Our starting design is a 65-residue minibinder with three helices, set against a DUF402 domain-containing protein from Streptosporangiaceae.

The target sequence, which may be one domain of that protein: MTEVRIVYRKYGGALHWNHPGHLLGEDQHGIWVKVPGGTIARKGEGPPVTLKATTIMLFPRDAWWTASFNCPPNKSEVYVDVTTVPEWRDGEVTMLDLDLDVIRMRDGRLILDDEDEFAEHQLLLNYPPSLITQAENTARWLLNAVGQRKEPFGEAHLQWLTKNP

The starting binder: NIEMAIILREMRRVRRKILQFPDSLQAQADLYDYLQLLDMYERLENGSASPAEAERFIREFRLNR

This is the structural model for those sequences.
């Protein structure tokens, strides 16, 4: 079982969420990673937090997001972070967090989260206009794709969830 | 005190997010953030932190959230 590091950073390079995962494989949607319940994560250099339920993550090769497919009892079913395109190097995947999140809850609600944080960071972190436009376009596309269960946000994760390493 | 008002607003926002996603990884980190905000609020209230210290704290908090 190959261990990888998942490393989010803020625009400008500051360490954000980071934790290990286990490489599952890849398909037409990208690279799939398992993050078992009990995995220890940190926000920056902050205190350790424990993942409550297993998550299957998807890192696309040329899209501006990362997806988490959460197992119960997590109330969010699909959690998609708007990011720069994930980049793999030496067993680590790295991307810049661009604040906006698109979330499908198990009860069917669709949420666009952290719009206020996105607006604030544009000023504080000095986002260039092209980055702002890309993040907004990605969020708009995700709202439709995740909300309508278009692949990979429908059933693509199920083969990885049932795969027994 | 403007710094205290900002901190209270951030505490309310963080508390709302914890209640919205209580089972998430973010909820544990948000609880930690809430306690840090409360600590700074209390230090401003009792005078053990200056307004300048609070301003720096608020800036770093917003940059890293």
């Amino acid at each position: 079982m190959t261990e990888v590091r998942i490393v989010y950073r803020k625009y400008g390079g500051a360490l954000h969420w980071n934790h290990p995962g286990h490489l599952l494989g890849e398909d037409q949607h990208g690279i799939w990673v398992k993050v078992p319940g009990g995995t220890i994560a940190r926000k920056g250099e902050g205190p350790p937090v424990t993942l409550k339920a297993t998550t299957i993550m998807l890192f696309p090769r040329d899209a501006w997001w990362t997806a988490s497919f959460n197992c119960p009892p997590n109330k969010s079913e699909v959690y998609v972070d708007v990011t720069t395109v994930p980049e793999w190097r030496d067993g680590e995947v790295t991307m810049l967090d661009l604040d906006l999140d698109v979330i499908r809850m198990r009860d069917g609600r669709l949420i666009l989260d952290d719009e206020d944080e996105f607006a604030e960071h544009q000023l504080l972190l000095n986002y260039p206009p092209s980055l702002i436009t890309q993040a907004e376009n990605t969020a708009r596309w995700l709202l439709n794709a995740v909300g309508q269960r278009k692949e990979p946000f429908g059933e693509a994760h199920l083969q990885w969830l049932t795969k027994n390493p | 005190n403007i710094e205290m008002a900002i901190i209270l607003r951030e505490m309310r926002r963080v508390r709302r997010k914890i209640l919205q996603f209580p089972d998430s990884l973010q909820a544990q980190a948000d609880l930690y953030d809430y306690l840090q905000l409360l600590d700074m609020y209390e230090r401003l209230e009792n005078g053990s932190a200056s307004p300048a210290e609070a301003e720096r704290f608020i800036r770093e908090f917003r940059l890293n959230r």

The structures we will discuss are predicted, and each swap's effect is inferred from the computed interface, not measured.

On the binder's second helix, L25, Q26 and A29 gather around target W17, Y32 rests on target P47, and D33 pairs with target K43. In the preceding loop, F21 lies against target I103, M105 and I111. From the first helix, K17 makes salt bridges to target D113 and D114, while the third helix and tail meet the target helix bearing E117, E120 and L124.

Each design is made from the best so far, which we call the parent.

## Design 1

We begin with Q28→M/R62→L, which underperforms the parent in silico. Methionine on the second helix still touches target V49 but loses glutamine's hydrogen bond to the backbone of target T50. Leucine on the third helix gives up the salt bridge to target E120. Either missing polar contact could be responsible.

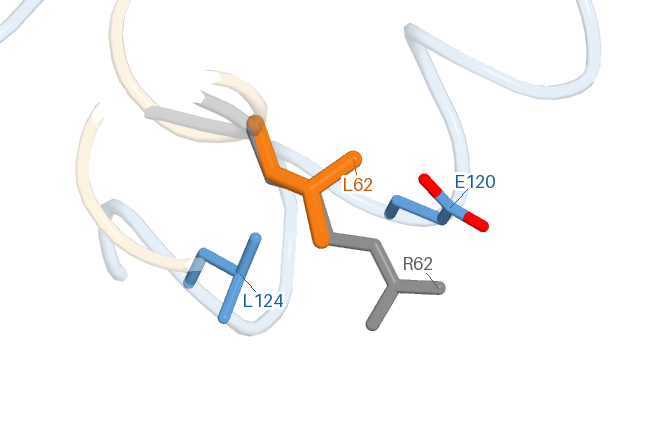
R62→L beside target E120 and L124, with the old side chain gray, the new one orange and target residues blue. Throughout, dashed lines are the polar contacts of just the one model drawn; the text goes by what most predictions agree on, which may be fewer bonds.

## Design 2

Q28→R/L63→Y is a predicted loss. In the parent, Q28 bonds to the target backbone and L63 nestles against target L124 and L125. Both replacements are bulkier, but this binder cannot be placed reliably, so we have no new contacts to explain the result.

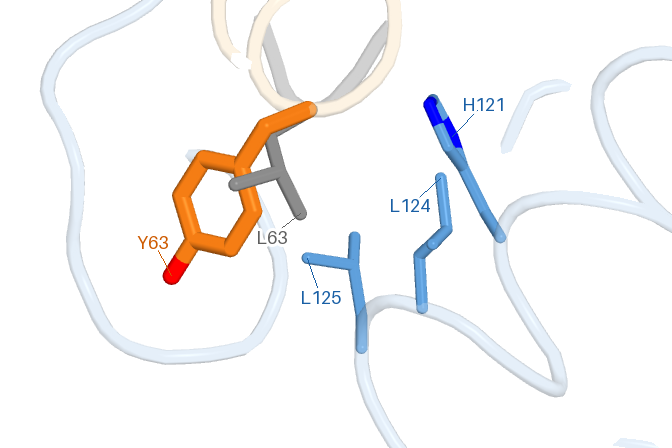
L63→Y near target H121, L124 and L125.

## Design 3

With Q26→F/N64→D, the prediction is about unchanged. Phenylalanine loses the hydrogen bond to target W17 but stays against that ring and reaches target Y79, perhaps an even trade. Binder position 64 only grazes the target in either form. We keep the parent.

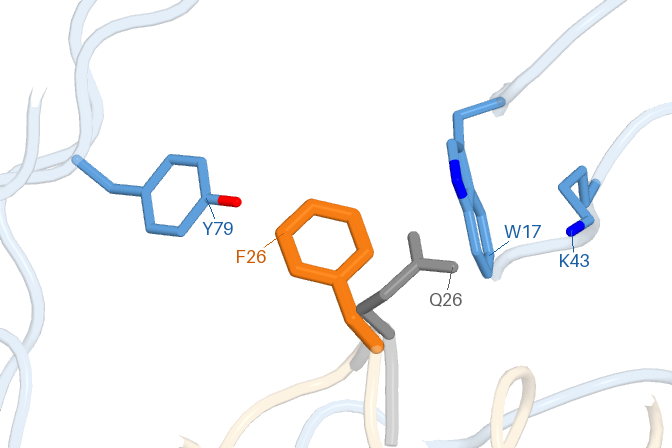
Q26→F among target W17, K43 and Y79.

## Design 4

L25→I/A29→R outperforms the parent in silico. Where leucine lay against target W17, A41, V49 and L51, isoleucine meets target V35, L51 and T55. Arginine keeps alanine's contact with target W17, offering a long, positively charged side chain of a kind that suits aromatic rings.

Nearby, binder F21 and Q26 reach target Y79, and D23 gains a backbone hydrogen bond with target N74. This resettling appears to outweigh losses that include Q26's hydrogen bond to target W17 and K17's salt bridge to target D113. We cannot divide the credit, and both swaps carry forward.

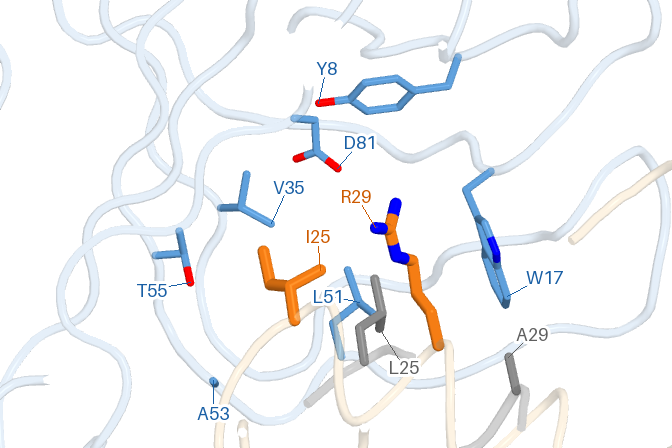
L25→I/A29→R with target W17, V35, L51 and T55.

## Design 5

From this new parent, R29→G/R65→I brings a large predicted loss. Glycine has no side chain to lay against target W17 and may also loosen the helix. At the binder's tail, isoleucine keeps the contacts with target K10 and E117, but has no charge to pair with target E120.

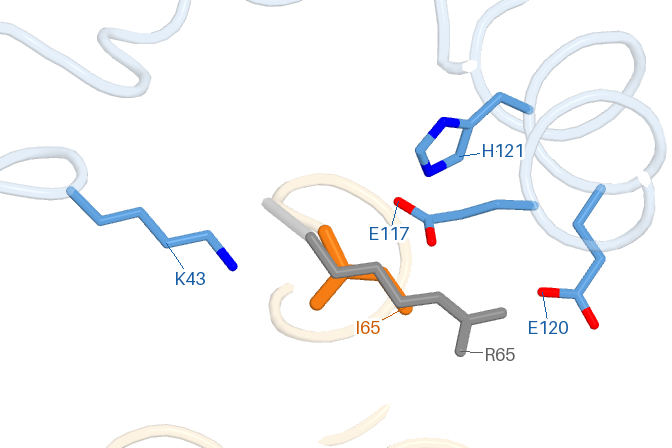
R65→I near target E117, E120 and H121.

## Design 6

K17→R/D33→L underperforms badly in silico. Arginine preserves the salt bridge to target D114 and adds packing against target D113. Leucine still touches target K43 but cannot complement its charge as aspartate did. That is the more obvious cost, though arginine may contribute.

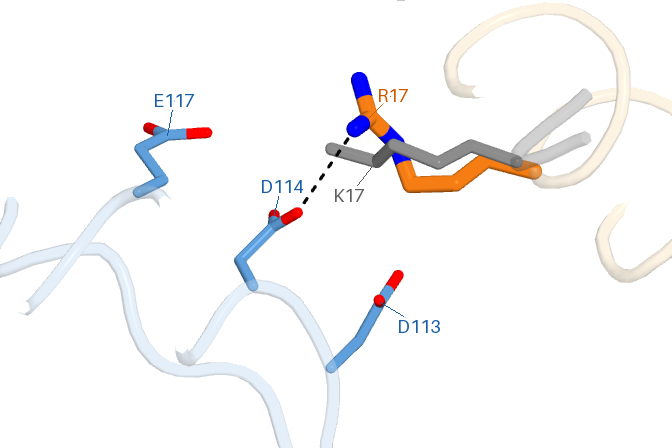
K17→R beside target D113, D114 and E117.

## Design 7

For R29→A/L63→R, the prediction is a loss. Arginine at 63 retains leucine's contact with target L124, bonds to its backbone and touches target L125. Alanine still meets target W17, yet binder F21 leaves target Y79 and I25 leaves target V35. This suggests that R29 helps hold its neighbors in place.

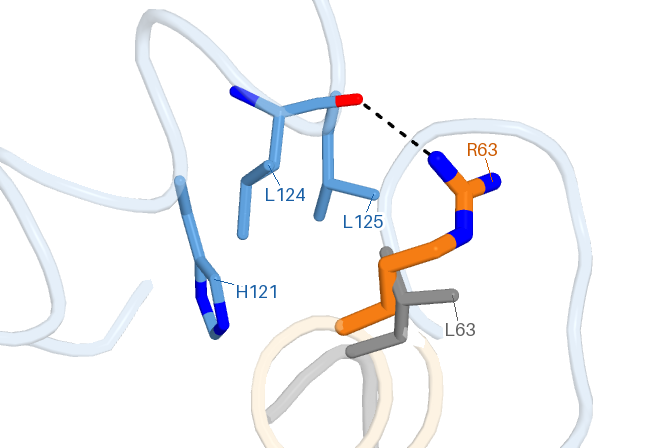
L63→R against target H121, L124 and L125.

## Design 8

Q20→S/R29→G falls far below the parent in silico. Q20, on the first helix, only brushed target M105 and I111, and serine makes no lasting contact. Glycine again nearly lets go of target W17, while binder I25 loses target V35 and T55. Suspicion falls on the glycine shared with design 5.

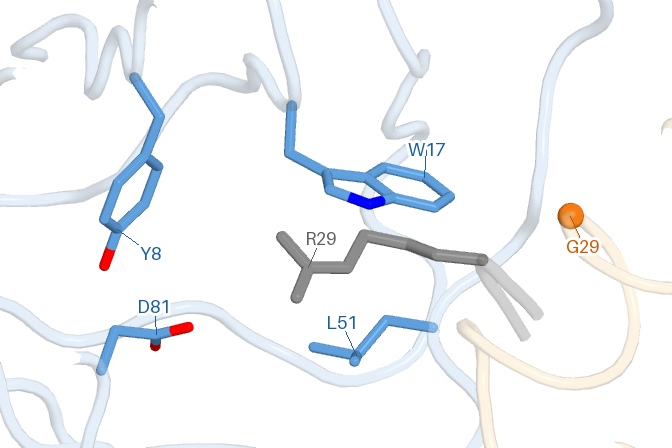
R29→G with target Y8, W17, L51 and D81.

## Design 9

Pairing K17→R/Q28→I gives a steep predicted loss. Locally, little seems amiss: arginine keeps the bridge to target D114, and isoleucine keeps glutamine's packing against target L51 and K52 while adding V49. However, binder I25 comes away from target V35 and T55, so the cost may be indirect.

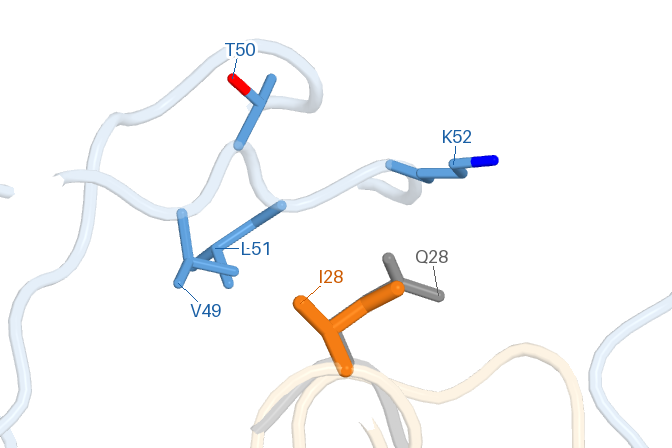
Q28→I alongside target V49, T50, L51 and K52.

## Design 10

Q20→F/D33→W underperforms by a wide margin in silico. Phenylalanine turns a glancing contact into packing against target R109 and I111. Tryptophan leans on target K43, but the salt bridge is gone. As in design 6, hydrophobic contact seems a poor substitute for that charge pair.

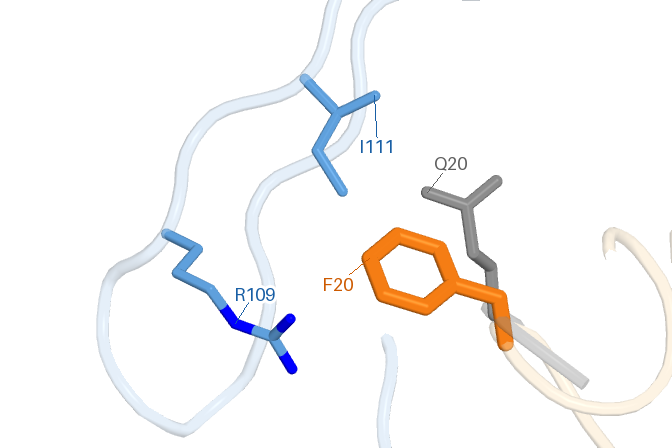
Q20→F next to target R109 and I111.

## Design 11

R13→Q/F21→G comes out as a predicted loss. On the first helix, glutamine reduces a salt bridge with target D116 to a hydrogen bond. In the loop, glycine removes a ring that touched target Y79, I103, M105, I111 and D113. Uncovering this mostly hydrophobic patch is plausibly the greater cost.

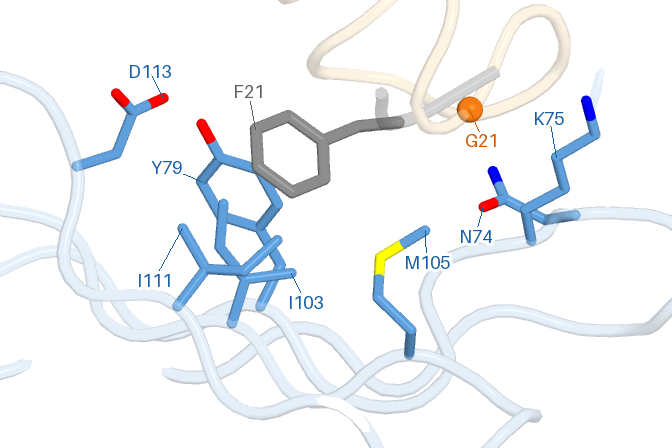
F21→G amid target Y79, I103, M105 and I111.

## Design 12

In silico, Y32→H/E42→N underperforms the parent. Tyrosine spans target W17, K43, P47 and V49, whereas the smaller histidine misses K43. Binder position 42 has no stable target contact before or after, which points toward the ring swap, although an effect within the second helix remains possible.

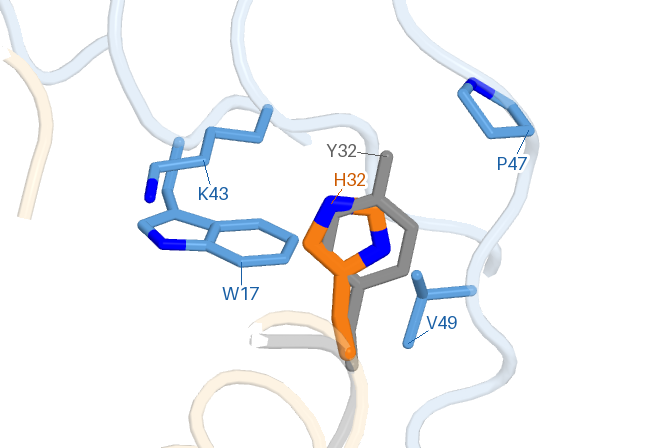
Y32→H among target W17, K43, P47 and V49.

## Design 13

K17→Y/R65→T produces a large predicted loss. Tyrosine trades the salt bridge to target D114 for a hydrogen bond and packing with target D113. Threonine only skims the surface where arginine paired with target E120. Removing positive charge at both places probably suits this acidic stretch poorly.

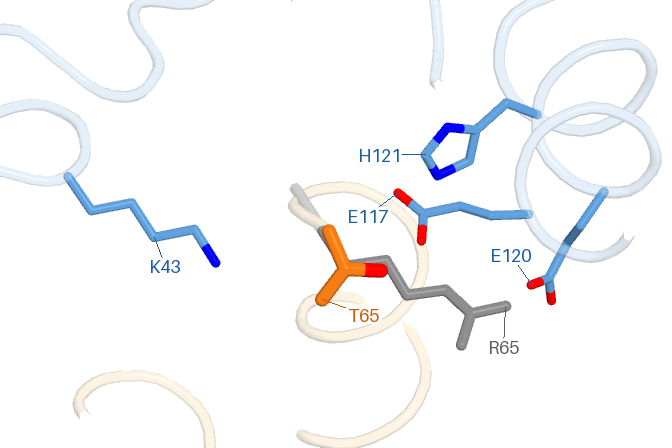
R65→T near target K43, E117, E120 and H121.

## Design 14

F21→M/Q26→I strongly underperforms in silico. Methionine holds target I103 and M105 but loses the ring's reach to target Y79, I111 and D113. Isoleucine touches target Y79 as glutamine did, while binder D23 loses target N74. Hydrophobicity alone may be insufficient at 21, where a broad, flat ring covers more.

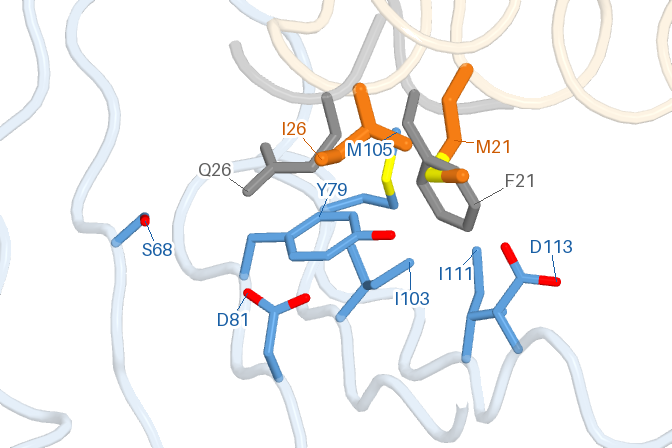
F21→M/Q26→I with target Y79, I103, M105 and I111.

## Design 15

With R29→F/Y32→K, we get a heavy predicted loss. Phenylalanine keeps target W17 and spreads onto target A41, R42, K43 and V49. Lysine, though, retains only V49 of tyrosine's target partners, and binder F21 and I25 again lose target Y79 and V35. Extra packing at one position apparently cannot repay the disruption around it.

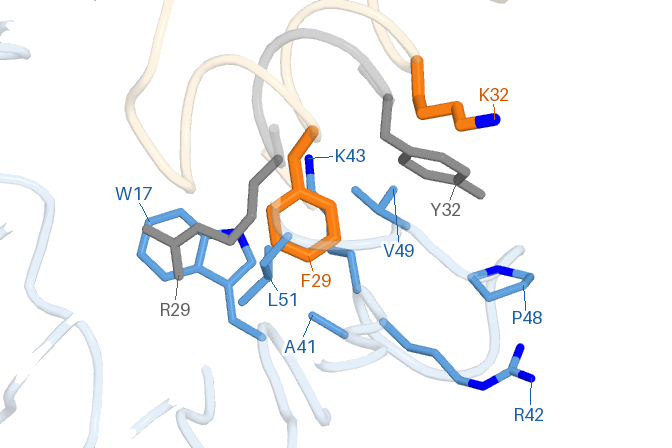
R29→F/Y32→K around target W17, A41, K43 and V49.

## Design 16

R29→A/Y32→H underperforms in silico. Alanine remains against target W17, but histidine now touches only target P47. The contacts of binder F21 with target Y79 and I25 with target V35 vanish, as with every replacement of R29, consistent with a supporting role for arginine.

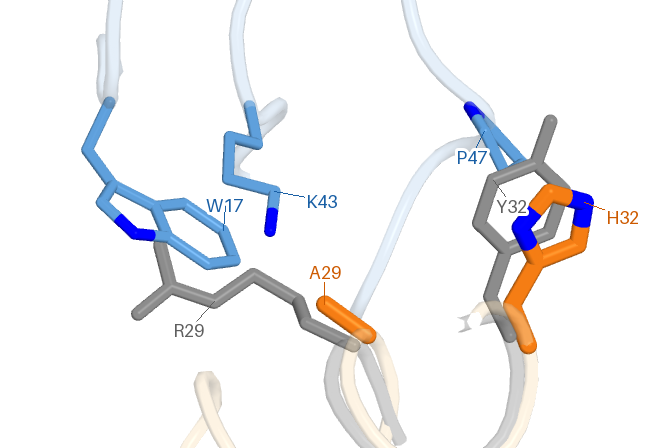
R29→A/Y32→H near target W17, K43 and P47, with the old binder laid onto the new pose.

## Design 17

For F21→G/R65→Q, the predicted loss is large. Glycine again vacates the hydrophobic patch. Glutamine keeps the backbone bond with target K10 and adds a hydrogen bond to target E117, but forfeits the salt bridge to target E120. The two swaps may be weakening separate anchors.

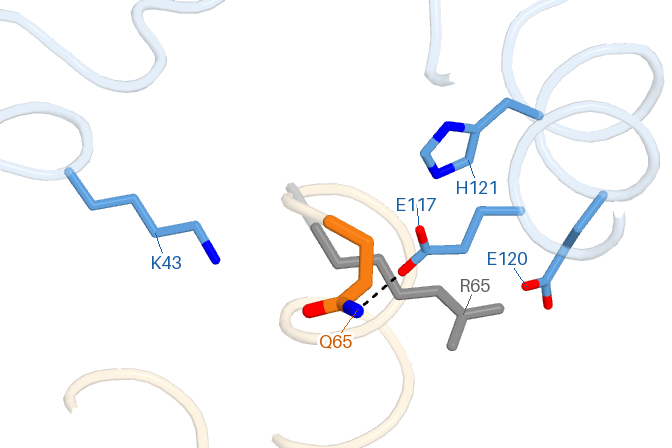
R65→Q beside target E117, E120 and H121.

## Design 18

R13→Q/N64→Y roughly ties the parent in silico, and neither swap is kept. Glutamine loses the salt bridge to target D116. Tyrosine keeps a backbone hydrogen bond with target K43, drops the one with target H16 and touches target A14. Unless these effects cancel, R13 is dispensable, which would implicate F21→G in design 11.

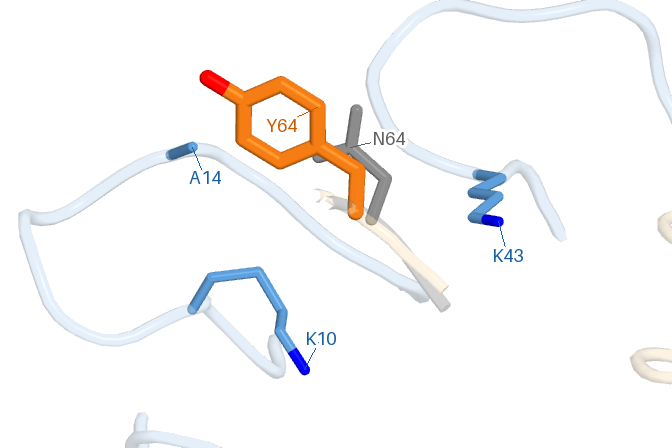
N64→Y with target K10, A14 and K43.

## Design 19

I25→M/Q26→H yields a predicted gain, and both swaps are kept. Methionine meets the same target V35, L51 and T55 as isoleucine, perhaps fitting them more flexibly. Histidine preserves glutamine's contact with target Y79 and adds a hydrogen bond to target D81, a sensible match for a polar ring. Binder P22 also settles against target K75. Either swap, or both, could account for the gain.

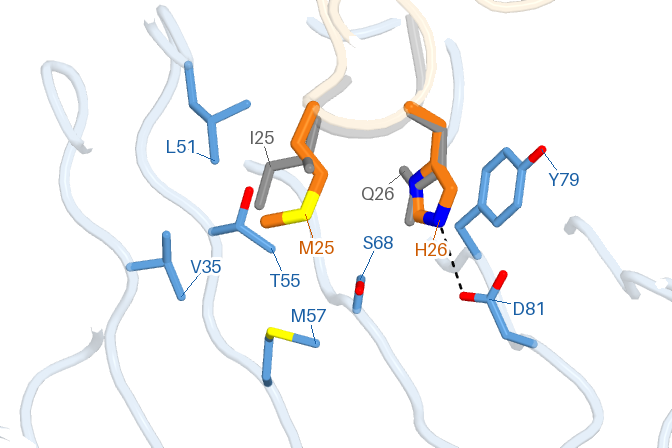
I25→M/Q26→H among target V35, L51, T55, Y79 and D81.

## What the predictions favor

Design 19 is the best overall and far outperforms the start in silico, with a confidently predicted interface. Its net changes are L25→M/Q26→H/A29→R.

The final binder: NIEMAIILREMRRVRRKILQFPDSMHAQRDLYDYLQLLDMYERLENGSASPAEAERFIREFRLNR

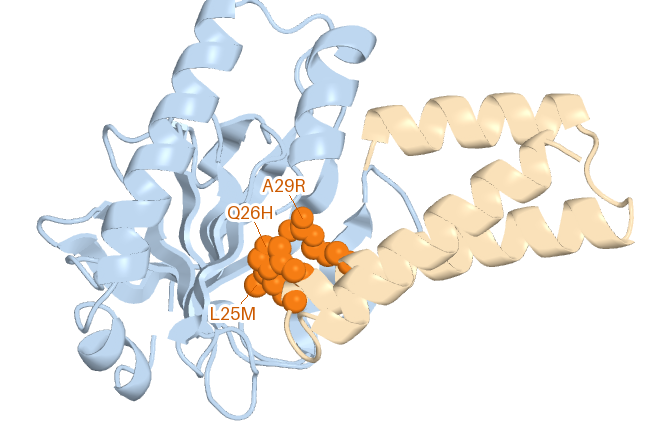
The final complex, with the target pale blue, the binder pale orange and the changed side chains M25, H26 and R29 as orange spheres.

So what does this target want? Because swaps came in pairs, each preference is an inference. The predictions favor a well-packed center: phenylalanine at binder position 21 over target Y79, I103, M105 and I111, and a hydrophobic side chain at 25 reaching target V35, L51 and T55. Alongside, they favor histidine at 26 bonding to target D81, arginine at 29 against target W17, and tyrosine at 32 spanning target W17, K43, P47 and V49.

Around that center, they favor complementary charges: binder K17 with target D114, D33 with target K43, and R62 and R65 with target E120. Binder positions 13 and 64 look more forgiving. The predictions argue against glycine at 21 or 29, giving up the rings of F21 and Y32, or trading those salt bridges for bulk. They also favor leaving Q28 and K17 alone, since every design that replaced either underperformed in silico, even when lysine became arginine.